Redesigning an antibody Fv against ribosome-binding factor A

The target was ribosome-binding factor A from Deferribacter: MEKGYRARRVSELIREELSKLIIYEVKDPLVKSVIITAVKVSNDLSLAKIYFRSYDLEMDLNDVLKGLNRSKGFLRENIKKSLRLKKIPSLEFYIDDVVDEGLKIDNIIKKLHDS

The starting binder was an antibody Fv: VH: QVQLQESGPGLVKPSETLSLTCTVSGGSVSSSYQQLGWIRQPPGKGLEWIGSIVFGEVILYNPSLKSRVTISVDTSKNQFSLKMNSMTAADTAVYYCARATARTASKSSKKRTAGIDYWGQGTLVTVSS VL: QSALTQPPSVSGAPGQRVAISCTGSSANIGAGSSVHWYQQLPRTAPKLLIYGNDKRPSGVPDRFSGSQSGTSASLVITGLQPEDEADYFCQSRDSSNFEWVFGTGTKVTVL

The predicted pose of the binder on its target:
Amino acid sequence: MEKGYRARRVSELIREELSKLIIYEVKDPLVKSVIITAVKVSNDLSLAKIYFRSYDLEMDLNDVLKGLNRSKGFLRENIKKSLRLKKIPSLEFYIDDVVDEGLKIDNIIKKLHDS
Amino acid sequence: QVQLQESGPGLVKPSETLSLTCTVSGGSVSSSYQQLGWIRQPPGKGLEWIGSIVFGEVILYNPSLKSRVTISVDTSKNQFSLKMNSMTAADTAVYYCARATARTASKSSKKRTAGIDYWGQGTLVTVSS
Amino acid sequence: QSALTQPPSVSGAPGQRVAISCTGSSANIGAGSSVHWYQQLPRTAPKLLIYGNDKRPSGVPDRFSGSQSGTSASLVITGLQPEDEADYFCQSRDSSNFEWVFGTGTKVTVL
């Protein structure tokens, strides 16, 4: 009865492989700092939504997103080879929501400091 | 309010290992909004970064010190620690633990800035026989 | 070996303007890394003075200002006061390995 069991399994495999590729294979400084926080694969295995942060706390995450999108073909091809999947999901990258929560906290602190 | 406090011996013999611990209160060592670090300052000299922890798990080291430095986290005690092997007189310094908090400039840019906004009081470590 | 270069000392009389330069490289300030400034009073820990090139934390007087251009940054103190006598350090980050890079430090003397 586990609808999405296969999707969850593929999600974890992609997360593990992406994390390895970023650590060992990627040279782009914008992408090198990426931490994958979640991967969500659709039930038909056509799409992987990939959520990320940067351990470079001063990085503009929009620039990181551009770097990831430039590396998308390289990343997808290496996942294909490593996981031997017949159907390789398209990759879509999303900034982790934690950044938005940090903005709210910073605004409160800034308001207190400025008054 | 976040506070940082260094603890450890003030005197270390040459060739021995320095071990320091930083206790964090008012915050968590594993928060995703921060970089925790160790910095040292020889008497009358400038500041030297030793290494950092980001998100409580990613550890970065000063390349010139990496061969003899280990930084670790103990989440159960809310502490992070520094070990430095093979101490010499050149390692005599005040050692600080510190925190840089990520702050966003605006919603639209997603750009962050992370000045070191929390410093421990510092602990003098003297390397002497 | 990478450090940001600052003058060793600057001085001024009370009420005067002093400026402290911070010269980096294309690997840090020139790559767009933010510059932060710290004030260190004698026998105390450093204190964040300016962050993100030009922003002041709460409690820092507006006579302190920062700027960045190219591979360099500057801290300006206007209306210099006796309590401003301290060491000042800039700091940025290496864009490729993300290390914290500190300036060499500047002693400000109030005459």

The site centered on a target loop running from Tyr55 to Asp60, which mixes hydrophobic and acidic side chains. Around it lay strand residues such as Ile35 and Arg53, and a helix carrying Val99, Asp100 and Leu103. Binder residues are labelled heavy or light and numbered sequentially along each chain. All structures and binding effects described here, however plausible, were computed rather than measured. Each step was compared with the baseline, the best design up to that point.

The first step was heavy T104S + A105I + R112Y, all in CDR-H3. Heavy Thr104 had rested on target Leu103 and heavy Arg112 on target Leu57 and Val99, while heavy Ala105 had no lasting contact. The modelled interface improved, and this became the baseline. Heavy Tyr112 stayed against target Val99 and hydrogen-bonded to Asp100, whereas the other new residues found no stable partner. The tyrosine is a plausible contributor, but it was not tested alone.

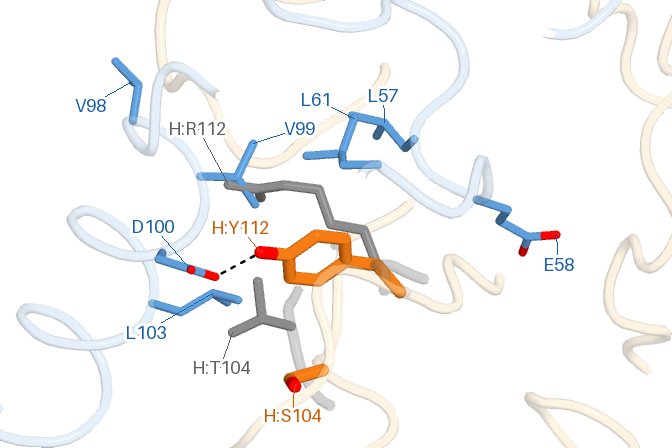
Heavy R112Y and T104S near target Val99, Asp100 and Leu103, with old side chains in gray, new ones in orange and target residues in blue. Each close-up shows one of several predicted models, with close polar atoms joined by dashes; the text follows the consensus of the predictions, so the two can differ.

Next, heavy V54S replaced a CDR-H2 valine that lay against target Tyr55 and Leu57. The substitution was predicted to be beneficial and was kept. The serine still touched target Tyr55 and now hydrogen-bonded to its backbone. Heavy Gln35 also gained a bond to that backbone and settled against target Leu57, which heavy Phe55 left as it picked up target Thr37. A small hydroxyl group probably suited this spot because it could satisfy a polar backbone group that valine could only cover.

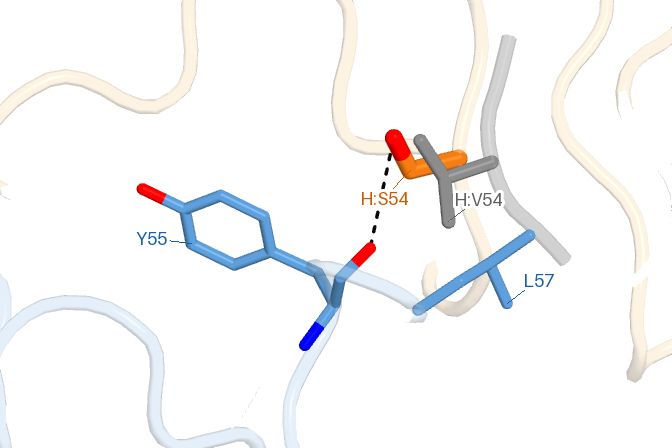
Heavy V54S beside target Tyr55 and Leu57.

Heavy Y33H + K111R + Y112F followed. In the current baseline, both tyrosines grazed target Leu57, heavy Tyr112 also brushed target Glu58, and heavy Lys111 leaned on target Asp60. The variant underperformed in silico and was dropped. Heavy His33 hydrogen-bonded to target Asp106, heavy Phe112 met target Val99 and Leu103, and the arginine stayed on Asp60. The gains along the helix may not have repaid lost contacts with target Thr37 and Pro29.

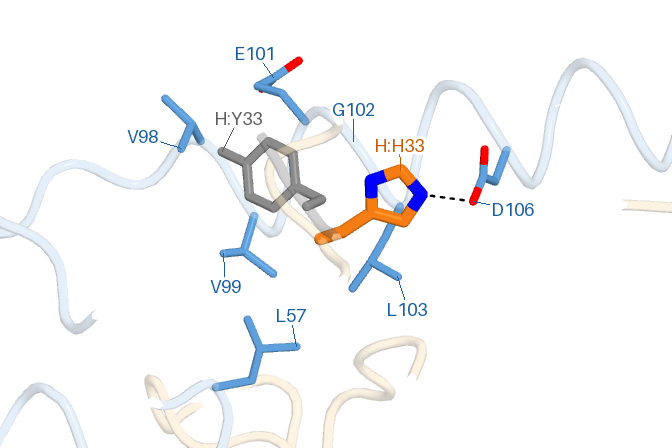
Heavy Y33H with target Leu57, Gly102 and Asp106.

In heavy L60M + heavy R99Y + light S58R, only the leucine had held a consistent contact, with target Tyr55. The combination was expected to hurt and was set aside. Methionine kept that contact, the other two residues stayed off the target, and heavy Phe55 lost target Thr37. These small shifts did not reveal which substitution was responsible.

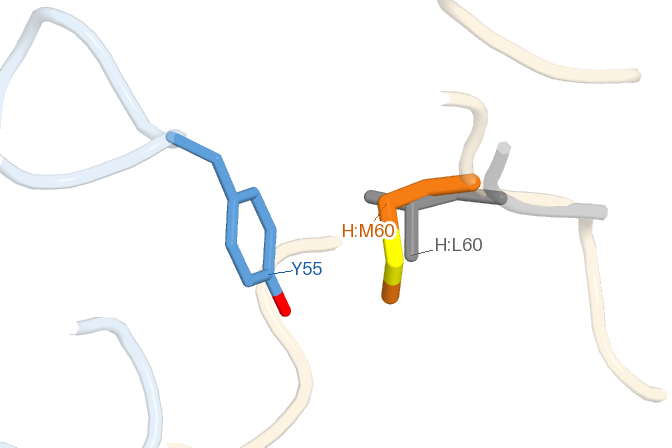
Heavy L60M next to target Tyr55.

Heavy L60F then changed the same leucine beside target Tyr55 on its own. It was predicted to be deleterious, so leucine stayed. The ring still reached target Tyr55, but heavy Ser54 no longer nestled against that residue, and the light chain lost contacts with target Pro29 and Met59. The extra bulk may have disturbed the fit of its neighbors.

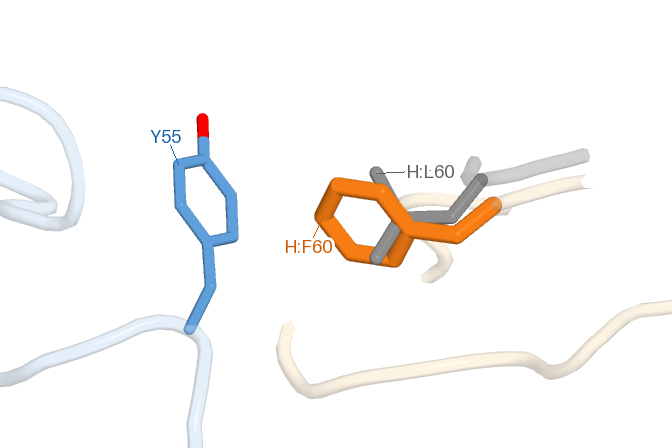
Heavy L60F next to target Tyr55.

Heavy G26F put a ring on a CDR-H1 glycine that had no regular target partner. The substitution was predicted to be neutral and was not adopted. The phenylalanine reached target His113, outside the main site, where an added contact apparently mattered little.

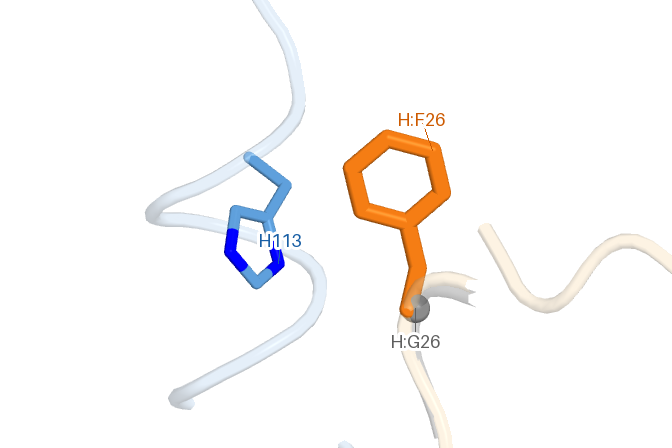
Heavy G26F near target His113, with the old binder laid onto the new pose.

The next step was heavy S32R + Y33D + Y112D. The serine had made a backbone hydrogen bond with target Arg53, while the tyrosines skimmed the central loop. The variant performed about as well as the baseline in silico and did not replace it. Heavy Arg32 formed a salt bridge with target Asp96 and a backbone hydrogen bond with Asp100. However, it also sat near the positive target Arg53, and heavy Asp33 near the negative target Asp100, so attraction and repulsion may have cancelled.

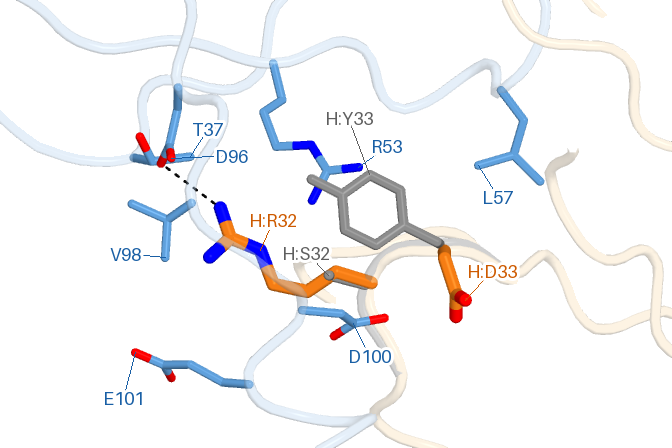
Heavy S32R and Y33D near target Arg53, Asp96 and Asp100, with the old binder laid onto the new pose.

Heavy Y33F + Q35H + A100E altered residues around target Leu57. The tyrosine and alanine touched it lightly, while the glutamine lay against it and bonded to the backbone of target Tyr55. The modelled interface deteriorated sharply, and the variant was discarded. It could not be placed reliably on the target, leaving its contacts unknown. Losing the glutamine's bond or putting a charge beside a leucine could each have been costly.

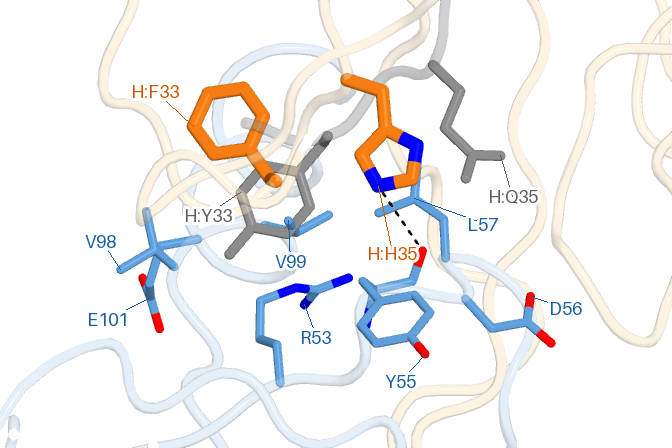
Heavy Y33F and Q35H with target Tyr55 and Leu57.

Heavy A100I + A114N + Y118L came next. Heavy Ala100 had grazed target Leu57, heavy Ala114 had rested on it and made a backbone hydrogen bond with target Glu58, and heavy Tyr118 had no persistent contact. The set was expected to hurt greatly and was rejected. The isoleucine gained no extra packing, the leucine stayed unengaged, and the asparagine lost the alanine's contacts. Light His36 also lost its bond to target Glu58. Larger side chains may have fitted poorly this close to the loop, though none was isolated.

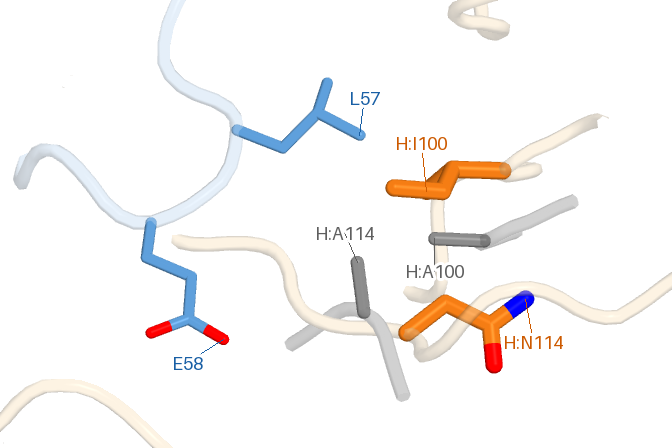
Heavy A114N and A100I near target Leu57 and Glu58.

Heavy Q34M exchanged a glutamine at the fringe of target Leu57. The modelled interface was essentially unchanged, and the baseline stood. Methionine made the same glancing contact, so its greater hydrophobicity probably had little to act on.

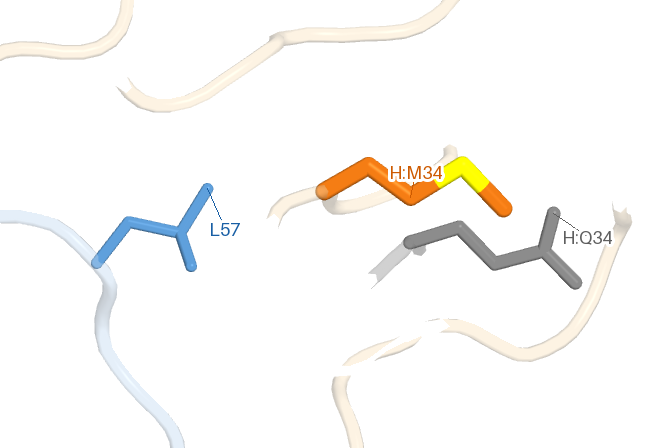
Heavy Q34M near target Leu57.

In heavy L60Y + A102P + R103G, the leucine had touched target Tyr55, the alanine target Leu57, and the arginine nothing consistently. The variant underperformed badly in silico and was abandoned. No trustworthy binding arrangement emerged to explain why. Proline restricts a backbone and glycine loosens it, so CDR-H3 may have changed shape, and a ring at heavy position 60 had already been unfavorable alone.

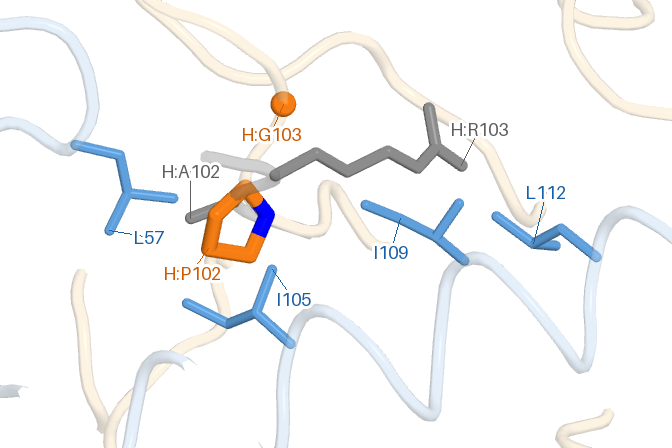
Heavy A102P and R103G with target Leu57, Ile105 and Ile109, the variant laid onto the earlier design's pose.

Heavy S32H + F55W + Y118F involved the target's strands, where the serine bonded with Arg53 and the phenylalanine covered Ile35, Thr37 and Arg53. The tyrosine had no stable partner. The step was predicted to be deleterious and was not kept. Heavy His32 bonded to target Arg53 and touched Val98, but heavy Trp55 missed target Thr37, and heavy Phe118 added no contact. The larger ring perhaps matched the strand surface less well, although its effect was not separated from the others.

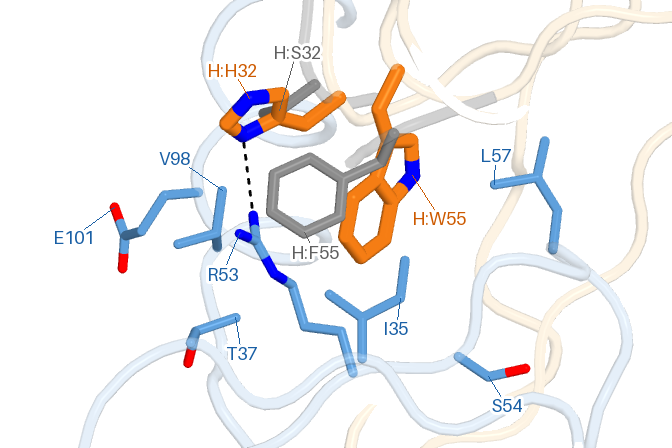
Heavy F55W and S32H with target Ile35, Thr37, Arg53 and Val98.

Heavy K110Y + light H36K + light S95A spanned both chains. Heavy Lys110 had paired backbones with target Leu61 and touched Ile95, light His36 had hydrogen-bonded to target Glu58, and light Ser95 had brushed target Pro29. The variant outperformed the baseline in silico and took its place. Heavy Tyr110 kept the lysine's contacts and added packing against target Leu61, while light Ala95 remained marginal. Target Glu58 gained a salt bridge from light Lys36 and a hydrogen bond from light Ser34, but lost its bond with heavy Ala114. Better charge pairing and broader hydrophobic cover may both have contributed.

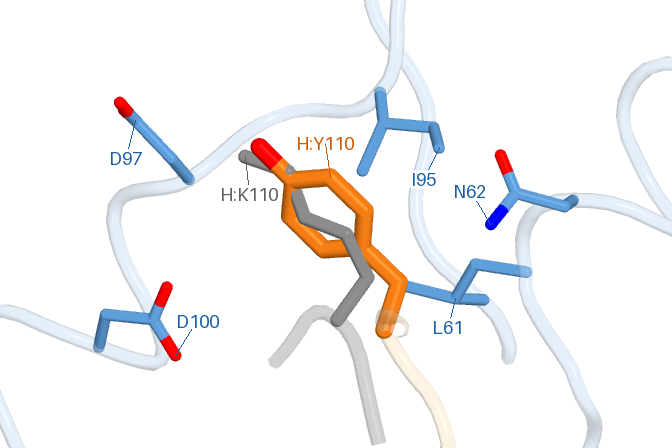
Heavy K110Y with target Leu61, Asn62 and Ile95.

Heavy Y112G + light S96G + light F98L shortened three side chains. Heavy Tyr112 now lay on target Leu61, light Ser96 made a backbone hydrogen bond with target Lys32, and light Phe98 spanned target Ser33, Tyr55, Asp56 and Met59. The set was predicted to be strongly deleterious and was dropped. Neither glycine preserved the earlier contact, and the leucine reached only target Tyr55 and Asp56. Lost packing and floppier loops were likely causes.

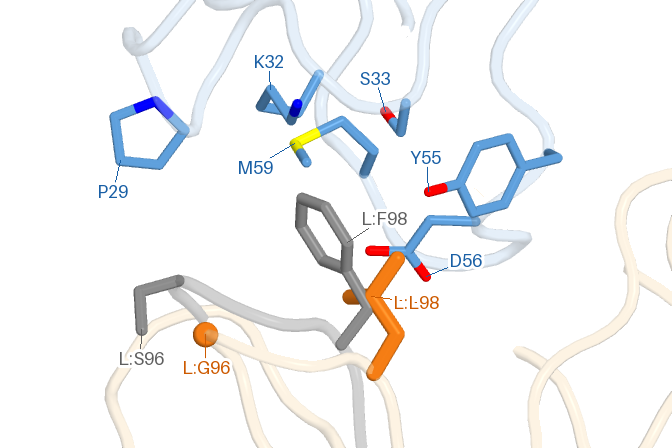
Light F98L and S96G with target Lys32, Ser33, Tyr55, Asp56 and Met59.

Light F98P changed only that CDR-L3 phenylalanine, which lay across target Ser33 and the central loop. The modelled interface deteriorated, so phenylalanine was retained. Proline made no lasting contact, and the hydrogen bonds from heavy Gln35 and light Ser96 disappeared. The ring seemed to supply a reach that neither proline nor leucine could match.

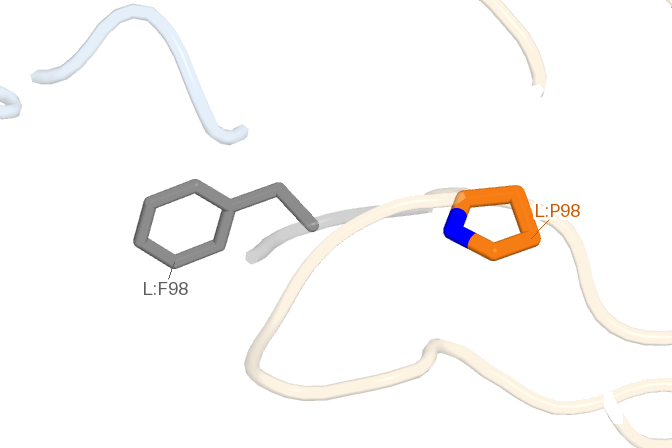
Light F98P, with the old binder laid onto the new pose and no target residue close enough to draw.

The best design carried heavy V54S + T104S + A105I + K110Y + R112Y and light H36K + S95A. It far outperformed the starting Fv in silico, although its interface was predicted with only moderate confidence.

Its sequence was: VH: QVQLQESGPGLVKPSETLSLTCTVSGGSVSSSYQQLGWIRQPPGKGLEWIGSISFGEVILYNPSLKSRVTISVDTSKNQFSLKMNSMTAADTAVYYCARATARSISKSSYKYTAGIDYWGQGTLVTVSS VL: QSALTQPPSVSGAPGQRVAISCTGSSANIGAGSSVKWYQQLPRTAPKLLIYGNDKRPSGVPDRFSGSQSGTSASLVITGLQPEDEADYFCQSRDASNFEWVFGTGTKVTVL

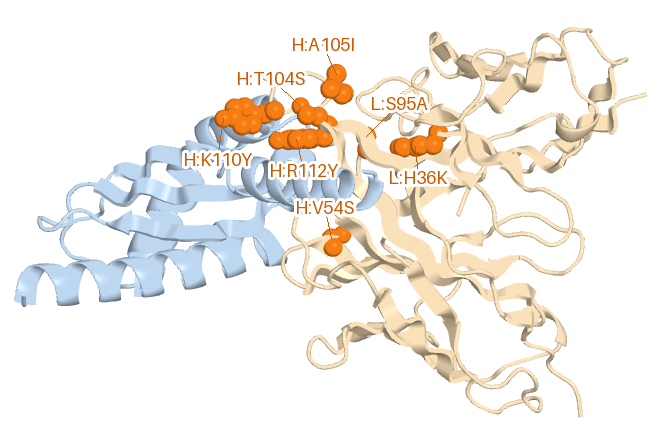
The final complex, with the target in pale blue, the binder in pale orange and side chains that differ from the start as orange spheres.

Overall, the predictions favored a binder that met each part of the target's central loop with matching chemistry. The backbone of target Tyr55 took hydrogen bonds from heavy Ser54 and Gln35, the serine being the only gain shown by a lone substitution. Target Leu57 sat against the small heavy Ala102 and Ala114, while the acidic target Asp56 and Glu58 paired with the positive light Arg93 and Lys36. Aromatic rings covered the surroundings: heavy Phe55 on the strands, heavy Tyr110 and Tyr112 on target Leu61, and light Phe98 across the loop.

The clearest things to avoid in these models were a ring at heavy position 60 and loss of the ring at light position 98. Combined substitutions also argued, less directly, against enlarging the alanines near target Leu57, replacing heavy Gln35, or introducing glycine or proline into the CDR3 loops. Extra contacts at the edge of the site were not, by themselves, expected to help.